A nanobody against FAM136A, round by round

Our starting design is a 114-residue nanobody that lies across the helices of FAM136A from Flustrina, making most of its contacts through CDR1 and CDR3.

Target: MDQVHVKVQEAVDKHMDELDKACIRKMQVKMFKCSAVCCENHDLSMHQVQECVNRCNAPVMKADQHLQSEMQSFQNRLQRCALDCRDNSQDKLGANPSEKERQQASLALDKCALKCVDTHLAMLPNVFKRIKESINNSV

Starting nanobody: QVQLQESGGGLVQAGGSLRLSCAASGSYLALYPVGWYRQAPGKQREFVAISGGGGIDYAGSVKGRFTISRDNAKNTVYLQMNSLEPEDTAVYYCNVQFLFDEYWGQGTQVTVSA

Computed backbone of the complex, before any changes:
């Protein structure tokens, strides 16, 4: 299972880096510049400065919330696929499985989970394209 | 390889507050359910809070006092602990679940004095 985790992590990291360079970093630069102007305004009270900064942060916060929502949806679909693998593996076992039968079920589960990962990782480009489009449409 | 590091523990008087942090390397935490657990001396590890999958959930004993949150840019999950009681004294652990595997940090000590 460590090999599977590394594979998922590397694929996500690649797409995250691309999204950052394409969209998120530019939004962060705008956010920081906007926030600096808030802090330079000596006519504002302490609370008004914070409200000003909060408004500057809103686009980045919305993008992060959407990204997290899409990543949670991706993880949920992957998890459902893996749970089906576990159910199928357990359906093949009797009430008192031998150690050999348990090892065979474990190997079958791992193989099934790897197929789940490969299938869902193939969808990542579309997931991130959708995220990028959503961010660009709301700017 | 996933590595988790808890921080933010310490000594606090009853009624006080602490914020714990769980930072990760080798894993992007936004993908995974992340949980907080605690273990008092001589007791079994018990659930505190979880963020991910189907939302956020808390153990009954901490609901309303503790809040779990995330900062994805820092790859960090937080546990804000308010209105602390001596019964909250424990080592606090963060936990990440990936499919059927679990990853744990080394823990951070929280001590609440009367």
């Amino acid at each position: 299972m460590d090999q599977v985790h590394v594979k998922v992590q590397e694929a996500v990291d690649k797409h995250m880096d691309e999204l950052d360079k394409a969209c998120i970093r530019k939004m962060q630069v705008k956010m920081f510049k906007c926030s600096a102007v808030c802090c330079e305004n000596h006519d504002l009270s302490m609370h008004q400065v914070q409200e000003c900064v909060n408004r500057c942060n809103a686009p980045v916060m919305k993008a992060d919330q959407h990204l997290q929502s899409e990543m949670q949806s991706f993880q949920n679909r992957l998890q459902r696929c893996a749970l089906d693998c576990r159910d199928n593996s357990q359906d093949k076992l009797g009430a008192n499985p031998s150690e050999k039968e348990r090892q065979q079920a474990s190997l079958a589960l791992d193989k099934c989970a790897l197929k789940c990962v490969d299938t869902h990782l193939a969808m990542l480009p579309n997931v991130f394209k959708r995220i990028k489009e959503s961010i660009n449409n709301s700017v | 390889q996933v590595q988790l590091q808890e921080s933010g523990g310490g000594l606090v008087q009853a009624g006080g507050s602490l914020r714990l942090s769980c930072a990760a390397s080798g894993s992007y935490l936004a993908l995974y359910p992340v949980g907080w657990y605690r273990q008092a001396p001589g007791k079994q590890r018990e659930f505190v809070a979880i963020s991910g999958g189907g939302g956020i959930d808390y153990a009954g004993s901490v609901k309303g006092r503790f809040t779990i949150s995330r900062d994805n840019a820092k790859n960090t999950v937080y546990l804000q602990m308010n209105s602390l009681e001596p019964e909250d004294t424990a080592v606090y652990y963060c936990n990440v679940q990936f499919l059927f595997d679990e990853y744990w940090g080394q823990g951070t000590q929280v001590t609440v004095s009367a």

Numbering runs sequentially along each chain, with no antibody scheme. In the binder's CDR1, Y28 and L31 rest on a greasy patch formed by the target's V12, M16 and M71, while Y32 hydrogen-bonds to target H5. The backbones of binder A30 and G53 bond to target Q72. In CDR3, F98 covers the target's V4, H5 and V8, and F100 reaches its A82, R86 and L109.

Every structure and outcome here is computed, and nothing has been measured. Each round mutates the best design so far, the template, and is compared with it.

Round 1. We change G to A at position 26, Y to L at 32 and L to N at 99. G26 grazes the target's H5 and Q9, Y32 bonds to and packs against its H5, and L99 touches its M1. This is probably a much worse binder, and we keep the template. No reliable pose emerges. Losing both a hydrogen-bonding ring and a greasy contact could be costly, but we cannot divide the blame.

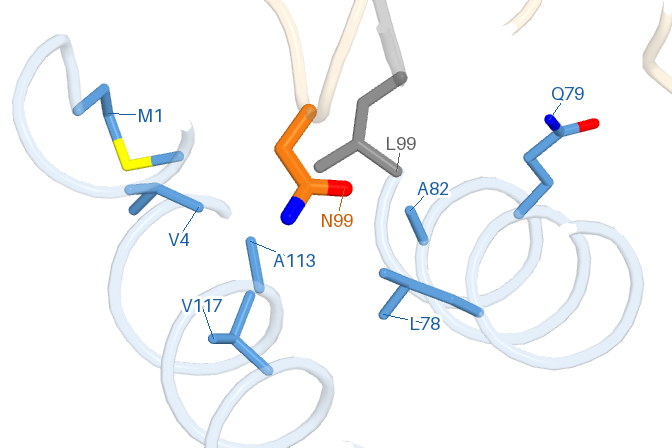
L to N at position 99 near target M1, L78 and A82, with the old side chain gray, the new one orange and target residues blue. Dashes in these pictures mark polar contacts in a single prediction; a bond that most other predictions lack is treated as absent in the text.

Round 2. Next come G to Q at position 26, L to I at 31 and F to H at 100. G26 is peripheral, L31 rests on target V12 and M71, and F100 on target A82, R86 and L109. This form is predicted to grip less tightly and is set aside. Its placement is uncertain. Isoleucine's early branch or histidine's polarity might fit these contacts poorly, though neither is tested alone.

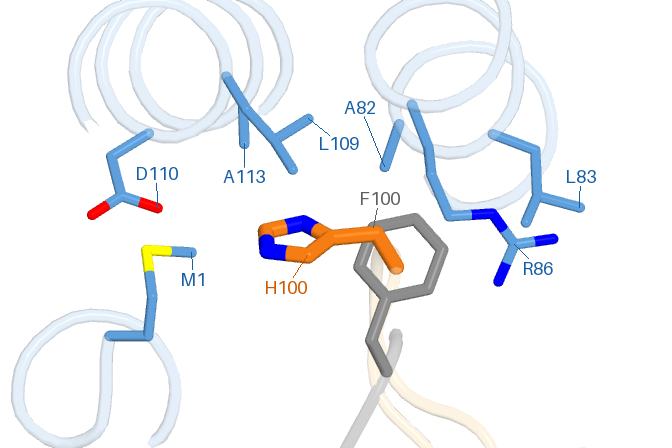
F to H at position 100, with target A82, R86 and L109.

Round 3. We try Y to N at position 28, where the ring lies on target V12 and M16 and the backbone bonds to target Q9. The predicted verdict is detrimental, so tyrosine stays. The model cannot place this variant with confidence. Presumably a small amide is a poor cover for a hydrophobic patch.

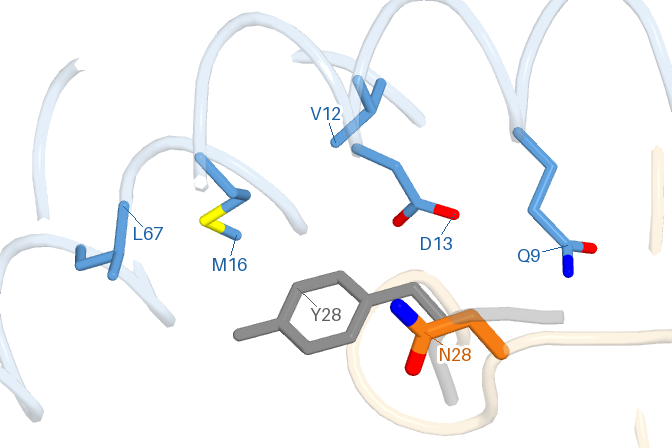
Y to N at position 28, with target Q9, V12 and M16.

Round 4. Now it is Y to E at position 28, replacing the same ring over target V12 and M16. Applied to the template, this mutation is predicted to harm binding, and we drop it. Again the pose is unresolved. Glutamate would bring negative charge near target D13, but neutral asparagine also loses, so the missing ring is the simpler explanation.

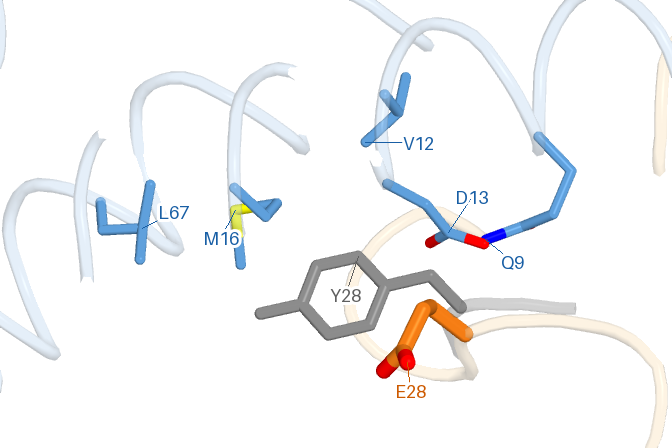
Y to E at position 28, with target V12, D13 and M16.

Round 5. In CDR2 we make G to H at position 53, whose backbone bonds to target Q72. Here binding is predicted to hold about level, and the template stands. The histidine bonds to the backbone of target Q72 and leans on target N76, while binder Y32 stops packing against target H5. There seems to be room here, with gains and losses perhaps cancelling.

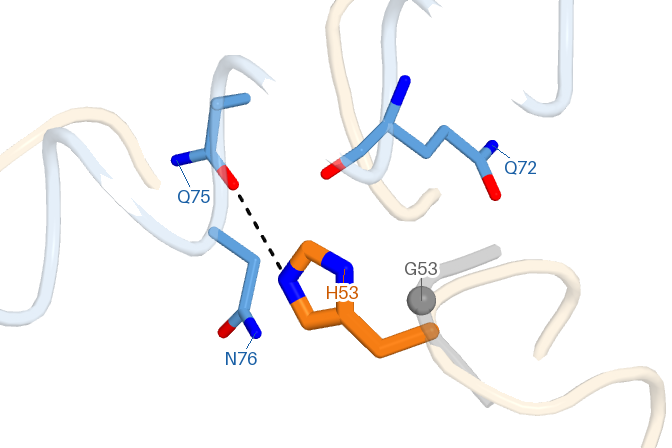
G to H at position 53 beside target Q72 and N76, with the old binder laid onto the new pose.

Round 6. We combine G to S at position 26, A to L at 30 and L to R at 31. G26 skims the surface, A30's backbone bonds to target Q72, and L31 sits on target V12 and M71. This is probably a worse binder, and it goes no further. With no trustworthy pose, we can only suspect arginine's charge on a greasy surface, or crowding by the leucine.

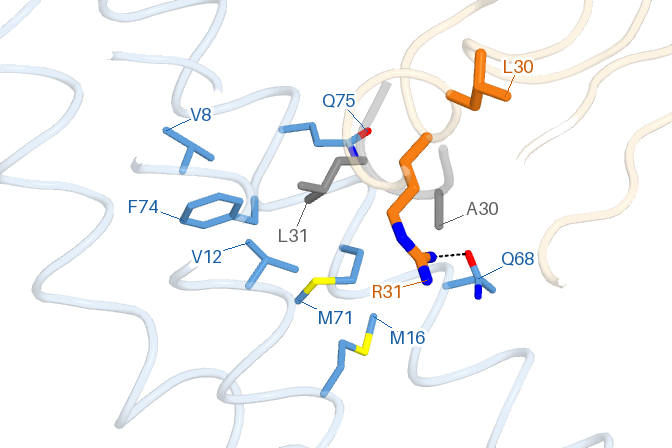
L to R at position 31 and A to L at 30, with target V12, Q68 and M71.

Round 7. We take L to V at position 99, the CDR3 residue against target M1. The valine form is expected to grip less tightly, so leucine remains. No dependable pose results. Valine is hydrophobic too, which suggests that reach or shape matters here.

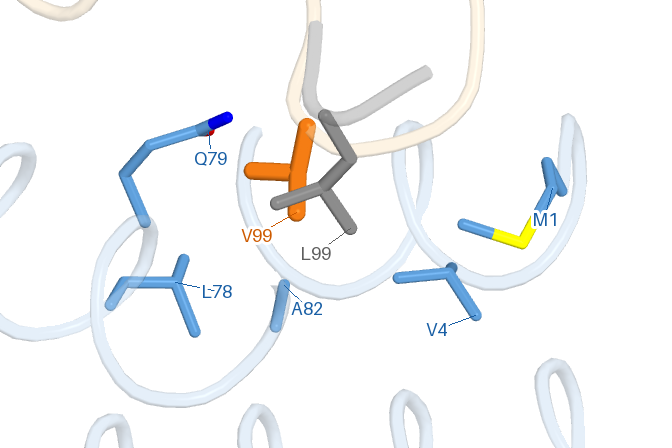
L to V at position 99 near target M1, L78 and A82, with the variant laid onto the earlier pose.

Round 8. The mutations are G to M at position 26, Y to L at 28 and Y to E at 103. Y28 covers target V12 and M16, while G26 only brushes target H5 and Q9, and Y103 target D2 and H5. The computed verdict is detrimental, and the template is unchanged. The pose is uncertain. Losing ring 28 would fit the earlier rounds, though a glutamate near target D2 could also contribute.

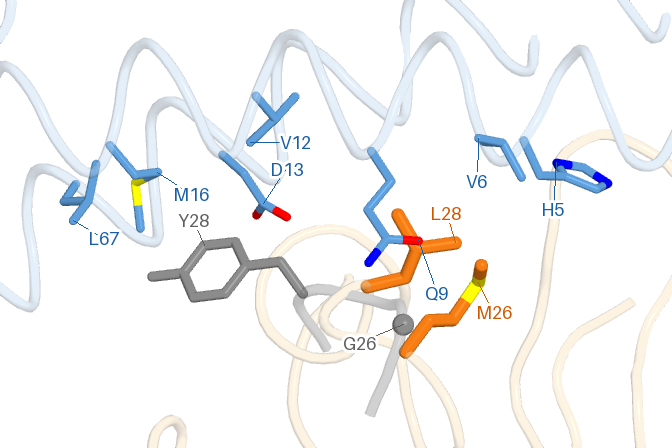
Y to L at position 28 and G to M at 26, with target H5, Q9, V12 and M16.

Round 9. We make L to F at position 31, where leucine touches target V12 and M71. This mutation is predicted to benefit binding, and the variant becomes the template. The ring meets the target's V8, V12, F74 and Q75, and its backbone bonds to target Q72. Binder G26 takes over from Y28 in bonding to target Q9, and at target H5, binder Y103 gains a bond as V2 loses contact. The larger ring likely fills the hydrophobic space between the helices more completely.

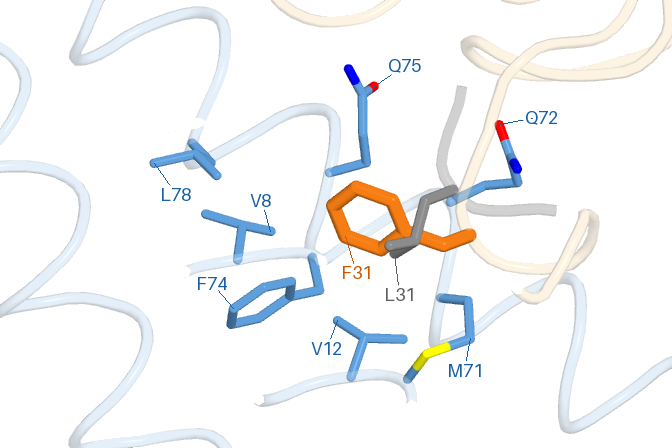
L to F at position 31, with target V8, V12, F74 and Q75.

Round 10. We try the opposite swap, F to L at position 100, whose ring now touches the target's M1, A82, L83, R86 and L109. Here predicted binding worsens, and phenylalanine stays. Leucine keeps those partners except M1. Meanwhile binder F31 slides from target V8, F74 and Q75 toward M16 and M71. The smaller side chain may let the whole binder settle differently.

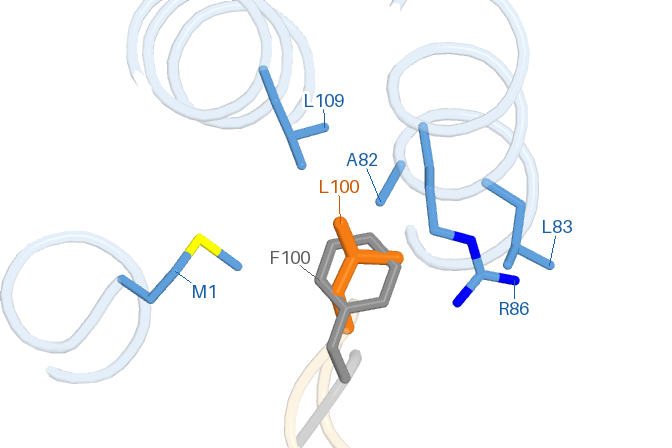
F to L at position 100, with target M1, A82, R86 and L109.

Round 11. We change F to K at position 31, the ring lying among target V8, V12, F74 and Q75. This is probably a far worse binder, and we discard it. The model finds no convincing pose. Lysine would likely pay heavily to bury its charge where both leucine and phenylalanine can sit.

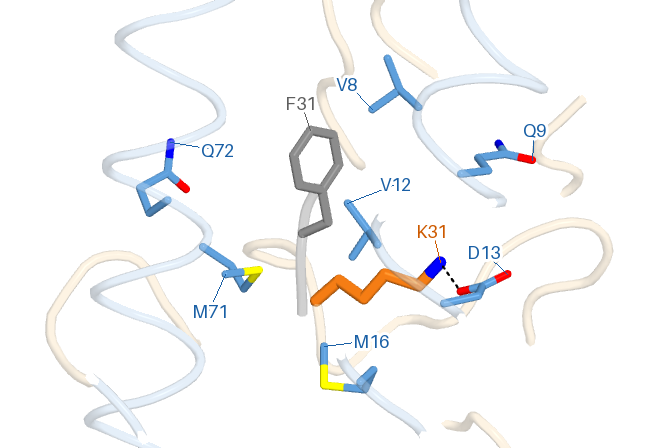
F to K at position 31, with target V8, V12 and M71.

Round 12. We bring together A to G at position 30, G to A at 53 and Q to T at 97. The first two bond to target Q72 through their backbones, and Q97 grazes target Q75. This form is predicted to grip more tightly, and all three mutations enter the template. Both backbone bonds survive, A53 packs against target Q72 and N76, and T97 stays marginal. Binder Y28 and F31 gain target M71, and Y32 bonds to target Q9, while G26 loses that bond and Y28 leaves target D13. CDR1 may be seated better, but no single mutation can claim the credit.

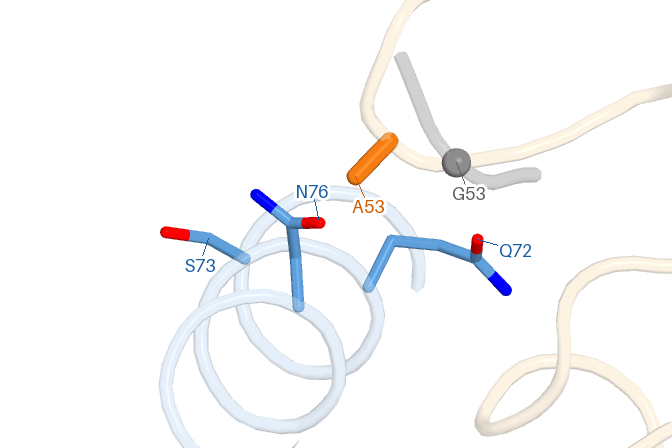
G to A at position 53, with target Q72, S73 and N76.

Round 13. We add a hydroxyl with F to Y at position 100, which rests on target A82, L83, R86 and L109. The predicted verdict is strongly detrimental, so the template stays. Yet tyrosine bonds to target D110 and picks up M1 and A113, losing only L83. These contacts do not explain so large a drop. Perhaps taking the hydroxyl out of water costs more than its bond repays.

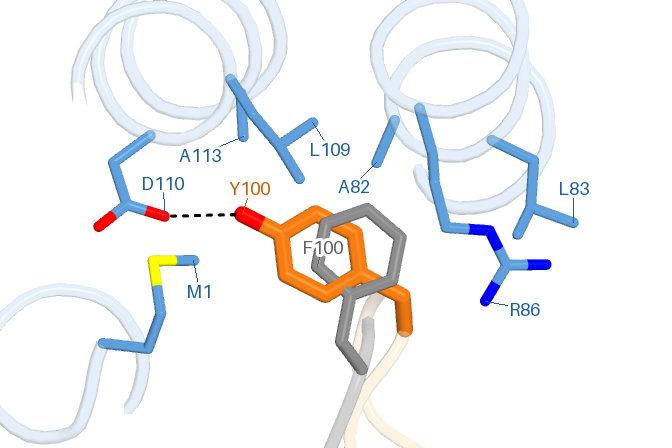
F to Y at position 100, with target R86, L109, D110 and A113.

Round 14. We make Y to L at position 28, G to S at 30 and P to K at 33. Y28 covers target M16 and M71, G30's backbone bonds to target Q72, and P33 lightly touches target Q72 and Q75. Together these are predicted to harm binding severely, and none is kept. No firm pose emerges. The lost ring is again a suspect, and replacing glycine and proline may also reshape the loop.

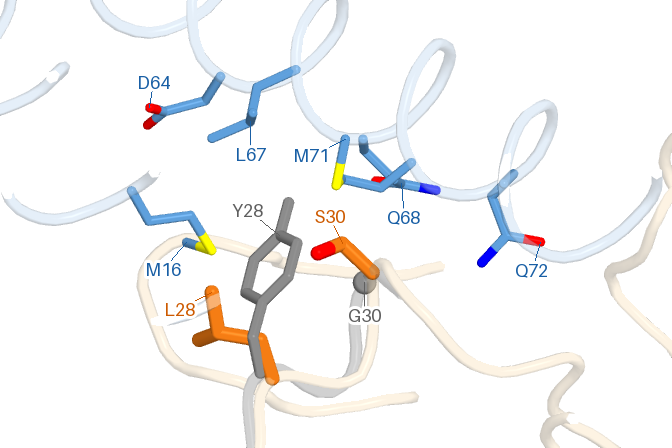
Y to L at position 28 and G to S at 30 near target M16, M71 and Q72, with the variant laid onto the earlier pose.

Round 15. We try D to S at position 101, where aspartate sits close to the like charge of target D2. Modelled binding worsens, so aspartate remains. Serine makes no steady contact with the target. Removing a repulsion ought to help, and the contacts leave this unexplained. Aspartate might support the shape of CDR3.

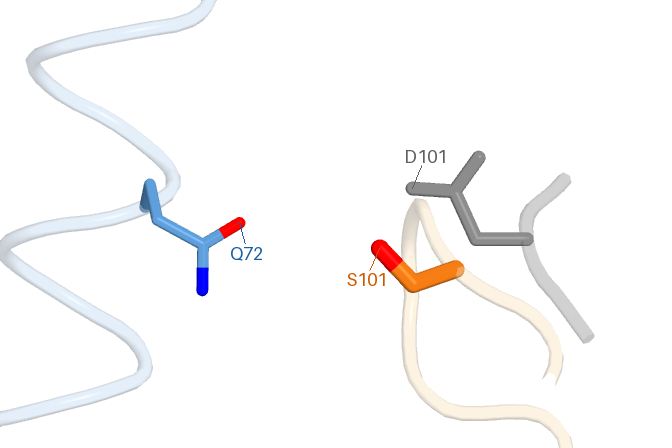
D to S at position 101, with target Q72 drawn and the old binder laid onto the new pose.

Round 16. Three tyrosines change: Y to L at position 28, Y to F at 32 and Y to H at 103. Y28 lies on target M16 and M71, Y32's side chain bonds to target H5 and Q9, and Y103 bonds to and packs against target H5. This is probably a much worse binder, and we leave it behind. The pose is unreliable. Phenylalanine cannot make Y32's hydroxyl bonds, but that loss is not separated from the other two.

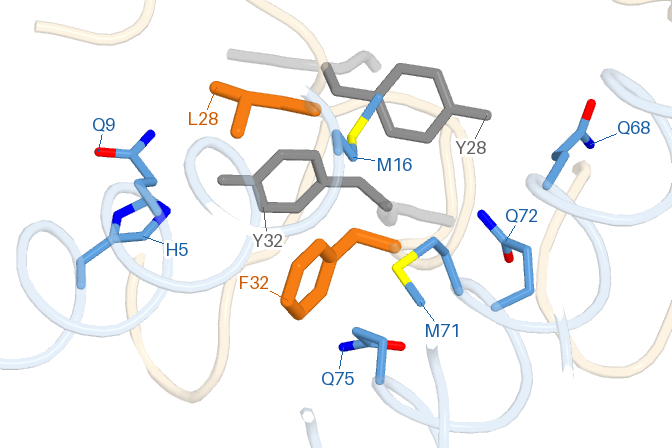
Y to F at position 32 and Y to L at 28 near target H5, Q9 and M16, with the variant laid onto the earlier pose.

Round 17. We make G to L at position 26, which only skims target Q9. The leucine form is predicted to grip more tightly and becomes the template. Leucine itself merely brushes target H5. Elsewhere, binder S27 bonds to target D13, Y28 reaches target L67, L99 reaches target A82, and D101 is no longer close to target D2. Binder F98 gives up target L78, and Y103 its bond to target H5. The benefit looks indirect, perhaps through a changed CDR1 shape. Earlier substitutions here all came with other mutations, so they never showed that glycine was needed.

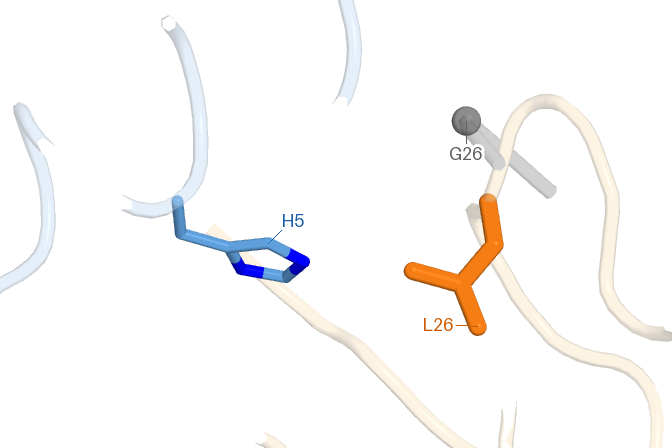
G to L at position 26, with target H5.

Round 18. We change L to G at position 26, G to S at 30 and F to L at 31. L26 brushes target H5, G30's backbone bonds to target Q72, and F31 spans target V8, V12, M71, F74 and Q75. The computed verdict is strongly detrimental, and the template holds. S30 keeps the backbone bond and adds target Q68, but L31 touches only target V12 and M71. Despite a few new contacts elsewhere, binder S27 loses target D13, and Y28 loses target L67 and M71. Undoing two earlier gains plausibly explains the drop, though serine's share is unknown.

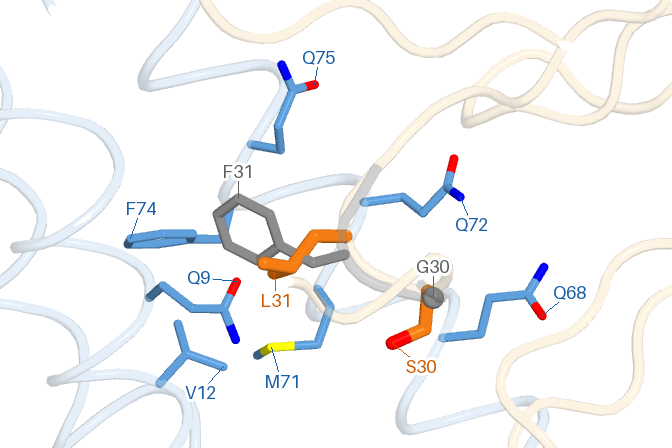
F to L at position 31 and G to S at 30, with target V12, Q68, M71 and F74.

The best design overall comes from round 17. It carries L26, G30, F31, A53 and T97, has a confidently modelled interface, and is predicted to bind far better than the start.

Final nanobody: QVQLQESGGGLVQAGGSLRLSCAASLSYLGFYPVGWYRQAPGKQREFVAISGAGGIDYAGSVKGRFTISRDNAKNTVYLQMNSLEPEDTAVYYCNVTFLFDEYWGQGTQVTVSA

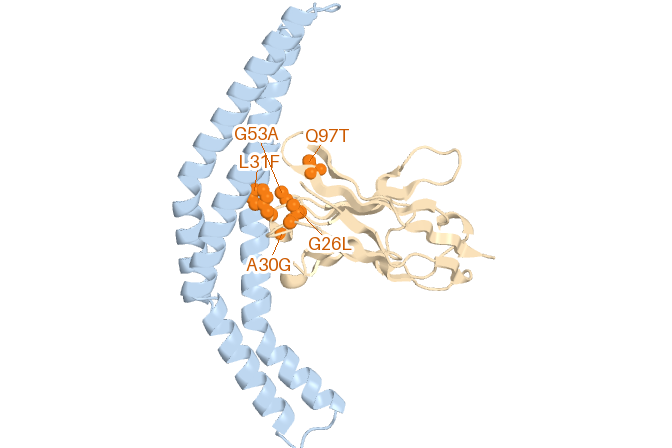
The whole final complex, with the target pale blue, the binder pale orange and side chains that differ from the start as orange spheres.

So what does this target want? The predictions favor aromatic rings on its hydrophobic patches: phenylalanine at binder position 31 among target V8, V12, M71 and F74, tyrosine at 28 over target M16, L67 and M71, and phenylalanine at 100 against target A82, R86 and L109. Leucine is preferred to valine at 99, beside target M1, L78 and A82. Binder F98 covers target V4, H5 and V8, though it is never varied.

Around that core, the favored design makes polar contacts, from binder Y32 to target H5 and Q9, from S27 to target D13, and from the backbones of 30, 32 and 53 to target Q72. Leucine at 26 is favored despite scant contact, while G30, A53 and T97 are supported only as a set.

The predictions argue against small polar or acidic residues at 28, lysine at 31, leucine or tyrosine at 100, and serine at 101. They also caution us that an added hydrogen bond or a removed repulsion need not make a better binder.